The starting design is a 76-residue minibinder that lays two helices against a DUF1440 domain-containing protein from an unclassified Bdellovibrio.

Target sequence: MNVLFRGFWASTMATSAMTFTLFESFKRLALRERKPLPPAQITRSLTDKLHLTHKTSSEIQQEATMINHFGYGAVCGIAYALLASKVPGNAALKGGLFGLGVWAASYYGLIPALKLQPQGRHMSPQRKLMMIGTHVVWGVSLAIAEDTLKRKGTQMLDARRRY

Starting binder: MPPKSENAEIIKEFKRFMKLQIKFNLFQLKFMKELIEEDAEENGDPEEAEELIKAMEDMSAVGVTPLKVAKSDDAI

A model of the two together, with the target as the first chain:
């Protein structure tokens, strides 16, 4: 399967798995730790910066959060698909490390640089562990899905089908 | 400190988000399936297309927990 379509679909499955894992983990937090999660906080910070928050319903905020959440996941998932073939080893291990890398780069680099949310090191230990764990789930799920798609229909959607 | 009514609202919003995610995934599955089927018609690879679509459908049906996703791939 073409690497872009493979990465896109794998990222969709990974981000979906991450979301469900995040929900289950969120329900196990202490009540005082059950604040809005980083994807929603990031989206709200963006609409606040654009002076649109008072004009957006909760439904519109949810749709924007989903677009941002899956869009960022898709960019990272395609990057994984492009790079993973160059690194030997177990797919789950590569994916888990990639997920940790994405978590670190996002929460200690990109998000603070854009001033969208406090850095990950300012997050409570309980919420931080939850976010680290869910990014590992994301990375492992991404890698397993990408590897499965790579092995099936190897020329499918490939512009290089010898013609 | 969030009151119990704020917590219930956050849970409700989270559940709505997951339902929206399911709709998004079904749309993407339909889109990808159509592209794969067209590619197979042009290039004569119906068995590969069927296997690939089945794998994508199985991922969609299983994939709400990391254990189910990992277990499914280990079986392969």
């Amino acid at each position: 399967m073409n690497v872009l379509f493979r990465g896109f679909w794998a990222s969709t499955m990974a981000t979906s798995a991450m979301t469900f894992t995040l929900f289950e983990s969120f329900k196990r937090l202490a009540l005082r730790e059950r604040k809005p999660l980083p994807p929603a906080q990031i989206t709200r910070s963006l609409t606040d910066k654009l002076h649109l928050t008072h004009k957006t319903s909760s439904e519109i905020q949810q749709e924007a959060t989903m677009i941002n959440h899956f869009g960022y996941g898709a960019v990272c998932g395609i990057a994984y698909a492009l790079l993973a073939s160059k690194v030997p080893g177990n797919a789950a291990l590569k994916g888990g490390l990639f997920g940790l890398g994405v978590w670190a780069a996002s929460y200690y680099g990109l998000i603070p640089a854009l001033k969208l949310q406090p850095q990950g090191r300012h997050m409570s230990p309980q919420r931080k562990l939850m976010m680290i764990g869910t990014h590992v789930v994301w990375g492992v799920s991404l890698a397993i899905a990408e590897d499965t798609l790579k092995r099936k229909g190897t020329q499918m959607l490939d512009a290089r089908r010898r013609y | 400190m969030p009151p119990k009514s704020e917590n219930a609202e956050i849970i409700k919003e989270f559940k709505r988000f997951m339902k929206l995610q399911i709709k998004f995934n079904l749309f993407q599955l339909k889109f990808m399936k159509e592209l794969i089927e067209e590619d197979a018609e042009e290039n004569g690879d119906p068995e590969e297309a069927e296997e690939l679509i089945k794998a994508m459908e199985d991922m969609s049906a299983v994939g709400v927990t990391p254990l189910k996703v990992a277990k499914s791939d280990d079986a392969i």

Helix 1 makes most of the contacts. Its F14, F17, M18 and F24 cover a largely hydrophobic target surface that includes F23, F26, M66 and F70, while Q21, N25 and Q28 hydrogen-bond to the target's T19, S16 and T12. On helix 2, L52, M56 and M59 sit against the target's M1, W9 and M13. All structures and binding effects here are predictions, and none of these binders has been made or tested. Substitutions always refer to the binder, and each mutant is built on and compared with the current lead, initially this design.

With F17L/L35F/L52P, predicted affinity falls sharply. No reliable pose emerges, so only the old contacts offer clues. F17 lies against the target's T19, T65, M66 and H69, L35 against its F5, and L52 against its M1, K152 and M156. Leucine gives up an aromatic ring and proline probably disrupts helix 2, but their effects cannot be separated.

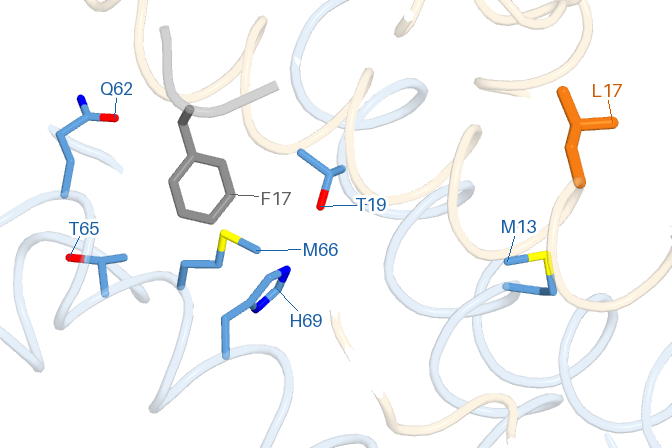
F17L laid onto the earlier pose near target T19, T65, M66 and H69, with the old side chain gray, the new one orange and target residues blue. In every panel, a dashed line is a polar contact in that particular model; the text counts only contacts that most of the models share.

Q28S is predicted to be beneficial. The helix 1 glutamine touches target F8 and hydrogen-bonds to T12, whereas serine gives up that bond and lies against F8 and W9. The binder's F24 also gains contact with target F8 and T12, and its S60 with W9. A smaller side chain seems to let the surrounding surfaces fit together better. This becomes the current lead.

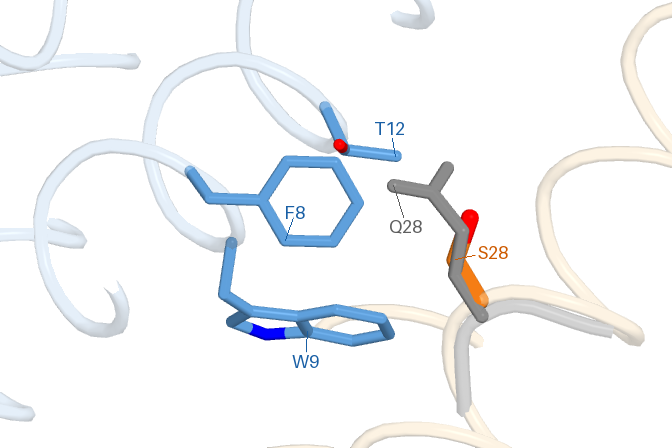
Q28S beside target F8, W9 and T12.

M32F/I36D/N43W is a far poorer predicted binder, with no dependable pose. In the lead, M32 meets target M1 and F5, I36 meets M156 and L157, and N43 has no consistent partner. Aspartate puts a charge against hydrophobic side chains, and a rigid ring may not fit where methionine does. Either could contribute.

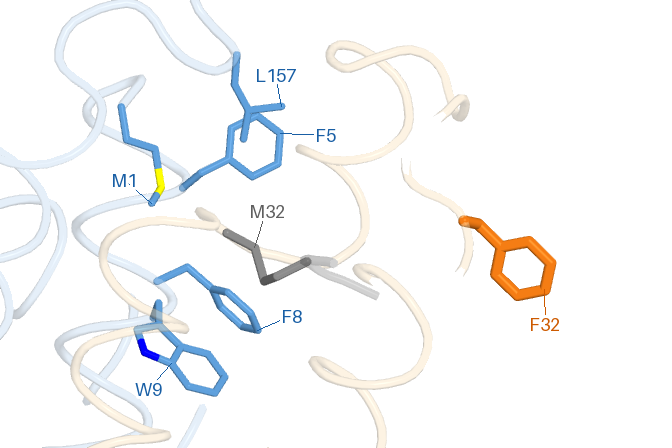
M32F laid onto the earlier pose near target M1, F5 and W9.

Predicted binding is much weaker for L20Q/D39E/S60D. D39 hydrogen-bonds to the backbone of target L157, and the longer glutamate loses that bond, keeping only contact with M156. D60 places a carboxylate against the target's nonpolar W9 and M13, while Q20 settles against its M66. The lost bond and the poorly matched charge are both plausible causes.

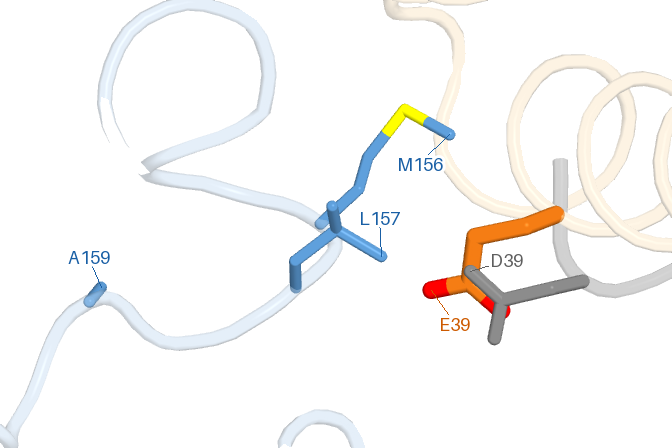
D39E beside target M156, L157 and A159.

For M32L/A49W/M56I, predicted affinity decreases greatly, and the binder cannot be placed with confidence. Two flexible methionines, M32 against target M1 and F5 and M56 against W9 and L149, become branched residues. A49, which only grazes target M156, becomes very bulky. All three remain hydrophobic, which suggests a problem of shape.

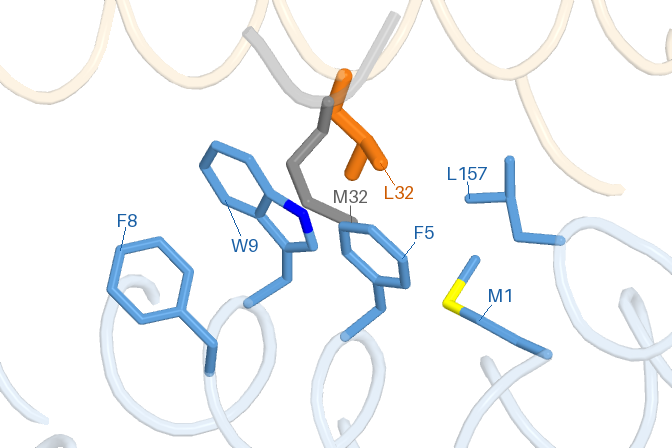
M32L near target M1, F5 and W9.

P3D is predicted to be neutral. The proline at the start of helix 1 has no lasting target contact, and aspartate merely brushes target L31. Aspartate generally suits the first turn of a helix, but it adds little to this interface, and the lead stays.

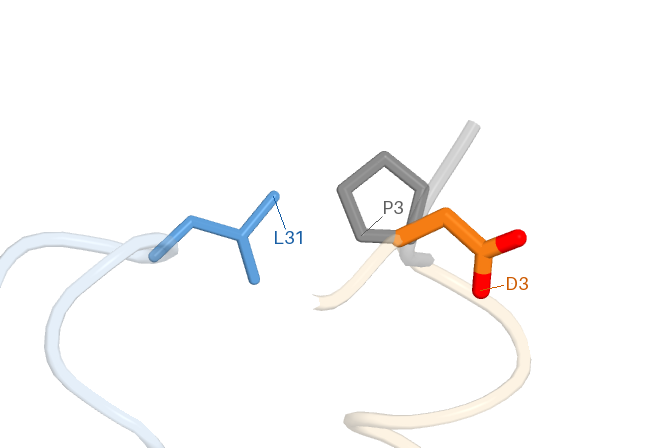
P3D beside target L31.

S28A/A49H/M56R makes predicted binding far weaker. The model finds no convincing pose. Alanine removes the hydroxyl beside target F8 and W9, histidine adds bulk near M156, and arginine brings a charge to where M56 meets target W9 and L149. That charge looks the most awkward, although it is not tested alone.

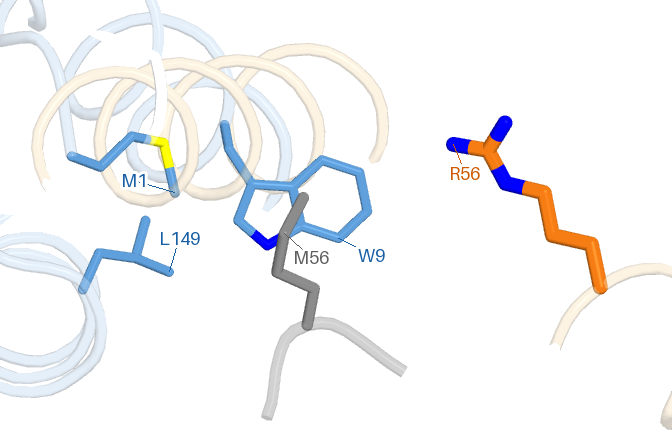
M56R laid onto the earlier pose near target M1, W9 and L149.

L20K/N25I/I36T leaves predicted affinity about the same. L20 hardly reaches the target, while lysine forms salt bridges with its E59 and E63. I25 exchanges a hydrogen bond to target S16 for nonpolar contact with M13 and S16, and T36 keeps target M156 but loses L157. Gains and losses may cancel, and none of these substitutions is kept.

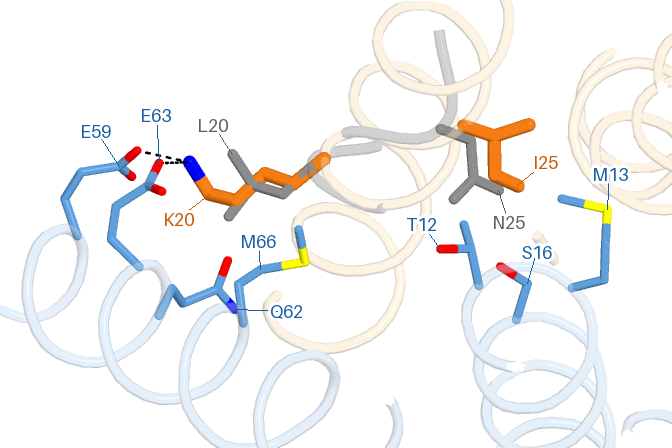
L20K and N25I with target M13, S16, E59 and E63.

Predicted affinity falls with E13K/A49F/M59L. K13 keeps its backbone hydrogen bond to target Q62 but loses the glutamate's bond to S58. F49, for all its size, still only skims target M156. L59 retains target A145 and T148 and picks up W9, but no longer reaches M13 or L149. Shorter reach at 59 and the lost bond at 13 could both matter.

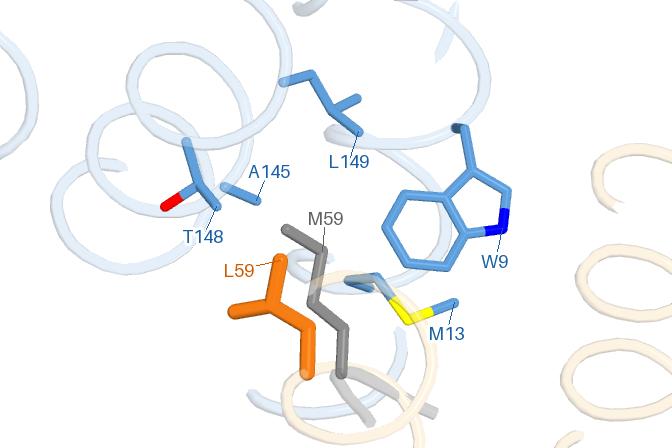
M59L among target W9, M13, A145, T148 and L149.

F17Y/E48K/M56L is neither a better nor a poorer predicted binder. Tyrosine keeps the ring against target T19, T65 and M66, though contact with H69 goes. K48 preserves the hydrogen bond to the backbone of target T154, and L56 holds W9 while losing L149. The lead is unchanged, but position 56 appears to tolerate at least one other hydrophobic residue.

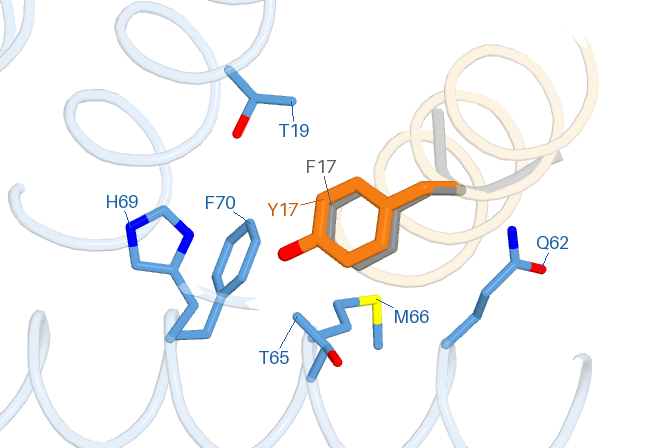
F17Y near target T19, T65, M66 and H69.

On its own, E48K has no appreciable effect on predicted binding. This helix 2 residue hydrogen-bonds to the backbone of target T154 with either charge, and lysine swaps contact with G153 for T154 and M156. The sign of the charge seems unimportant here, so the lead keeps E48.

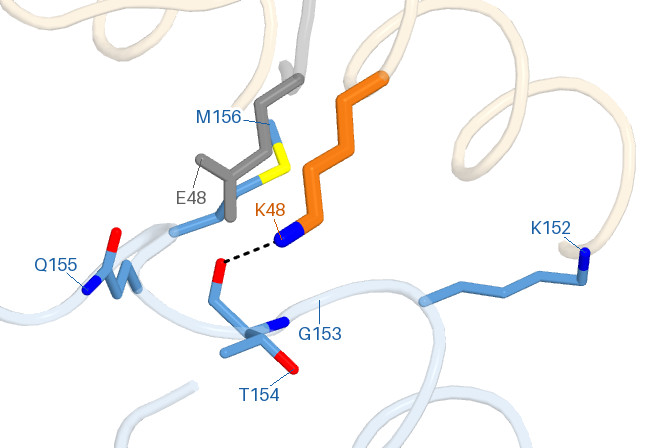
E48K beside target G153, T154 and M156.

Predicted affinity holds steady for F17Y/E50K/M59Q. Y17 again covers target T19, T65 and M66 without H69, and position 50 stays clear of the target. Q59 loses target T148 and L149, but keeps M13 and A145 and hydrogen-bonds to W9. Glutamine is unbranched near the backbone, like methionine, and its new bond may offset the lost packing. Nothing is carried forward.

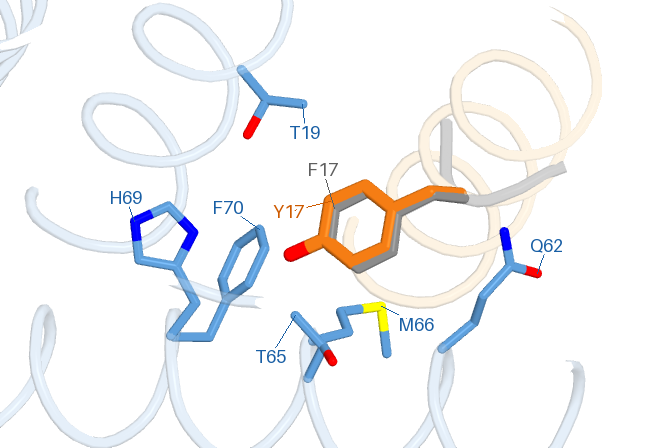
F17Y with target T19, Q62, T65 and M66.

R16K/L20E/M56K is predicted to be strongly deleterious, and yields no trustworthy pose. R16 normally rests against target Q62, and lysine is a mild change there. E20, however, would face the target's acidic E59 and E63, and K56 would put a charge against its W9 and L149. Both mismatches are reasonable suspects.

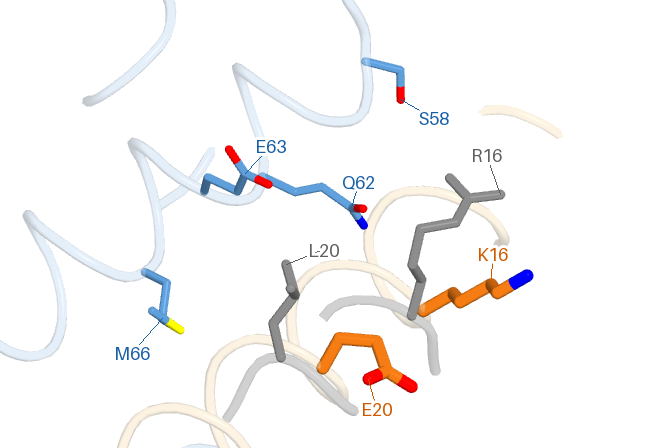
R16K and L20E laid onto the earlier pose near target S58, Q62, E63 and M66.

With E6R/F14M/Q21E, predicted affinity rises substantially. E6, near the start of helix 1, has no stable partner, whereas arginine hydrogen-bonds to the backbone of target R32 and R34 and lies along K35. M14 keeps target F23 and F26 but drops L22 and L37. E21 stays against target S16, T19 and F70, with a hydrogen bond to S16 in place of glutamine's bonds to T19 and the S16 backbone.

Arginine is well suited to binding backbone carbonyls, and the change also removes a negative charge near a basic stretch of the target. That is an attractive explanation, but no mutant isolates it. All three substitutions pass into the current lead.

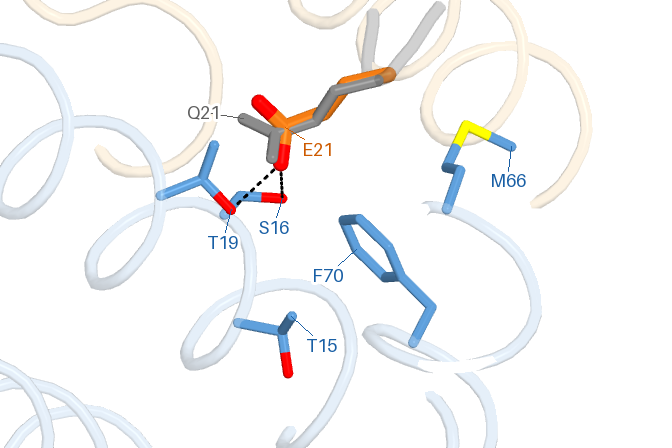
Q21E among target T15, S16, T19, M66 and F70.

A49G makes no real difference to predicted affinity. Alanine and glycine both sit at the very edge of contact with target M156, so the methyl group apparently contributes little. The lead retains alanine.

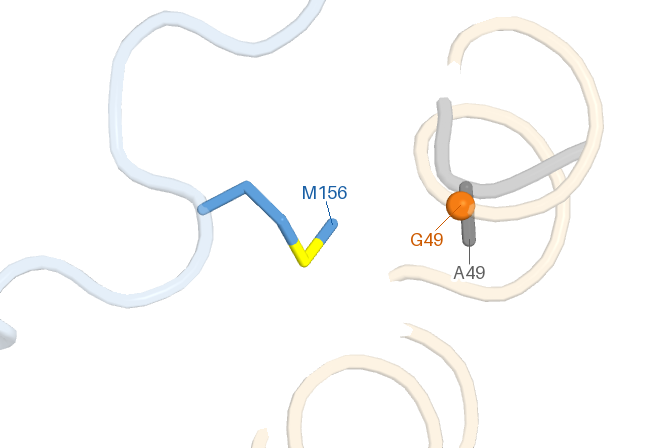
A49G beside target M156.

P3D/F17Y/G63I is a better predicted binder. D3 adds target R32 to the proline's contact with L31. Y17 loses target F23 but gains Q62 and now hydrogen-bonds to H69. On helix 2, G63 scarcely meets target S16 and A17, while isoleucine lies against both and reaches M13, apparently filling a gap.

On an earlier lead, P3D was neutral, as were the mutants containing F17Y. That points tentatively to I63, but the tyrosine's hydrogen bond is also new, so the credit remains uncertain. This mutant becomes the current lead.

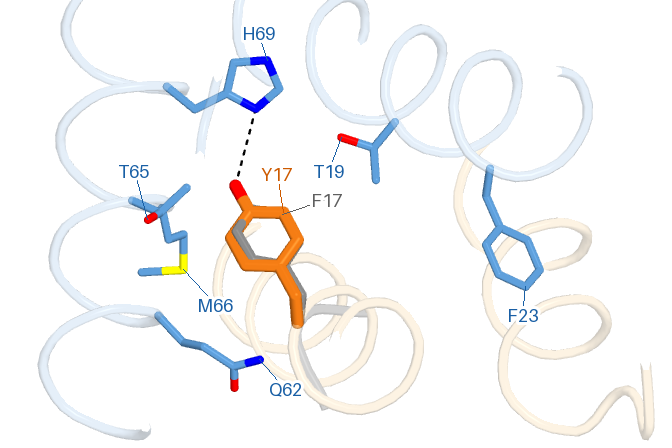
F17Y with target T19, F23, Q62 and H69.

Predicted binding is weaker with N7S/I11A/L20K. S7 loses the asparagine's hydrogen bond to target R34 and its contact with L31. A11 no longer reaches target F23 or F26, and the binder's R6 loses its bonds to the backbone of target R32 and R34. K20 again pairs with target E59 and E63, but those salt bridges seem unable to make up for a loosened start of helix 1. The lead stands.

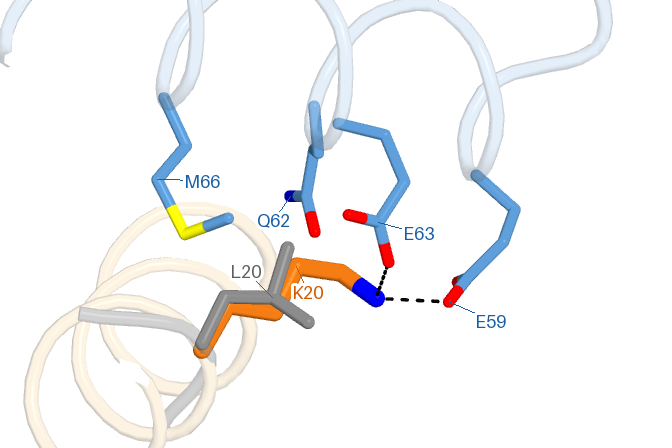
L20K with target E59, Q62, E63 and M66.

The best design overall is therefore P3D/E6R/F14M/F17Y/Q21E/Q28S/G63I, with a confidently modelled interface and much stronger predicted binding than the starting design.

Final binder: MPDKSRNAEIIKEMKRYMKLEIKFNLFSLKFMKELIEEDAEENGDPEEAEELIKAMEDMSAVIVTPLKVAKSDDAI

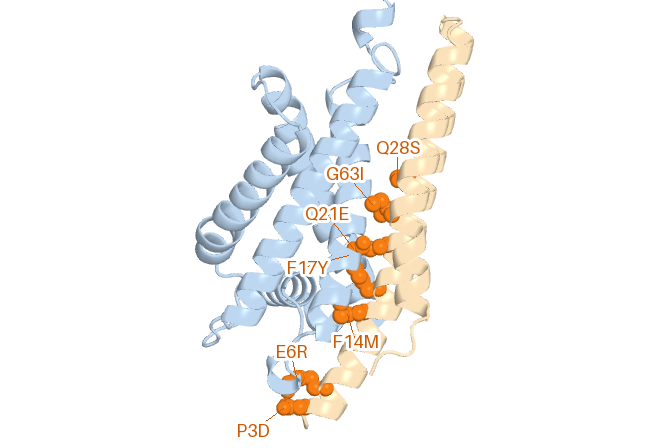
The final complex, with the target pale blue, the binder pale orange and side chains that differ from the start as orange spheres.

For this target, the predictions favor a long helix with hydrophobic side chains at binder positions 10, 11, 14 and 18 over target F23 and F26, and aromatic rings at 17 and 24 against target M66. Position 28 does better with serine than with glutamine. The best model also has M32, M56 and M59 around target W9, L52 against target M1 and M156, and I63 against target M13, S16 and A17.

The favored polar contacts run from binder R6 and N7 to the target's R32–R34 stretch, from Y17 and E21 to target H69, and from D39 to the backbone of target L157. Salt bridges from binder position 20 form readily but accompany no predicted gain, and the charge at 48 seems free to vary.

The predictions argue against charges at binder positions 36, 56 and 60, an acid at 20, bulk at 49, proline within helix 2, replacing M32, lengthening D39, and trimming N7 and I11. These warnings all come from combined substitutions, so each is less certain than the result for the whole mutant.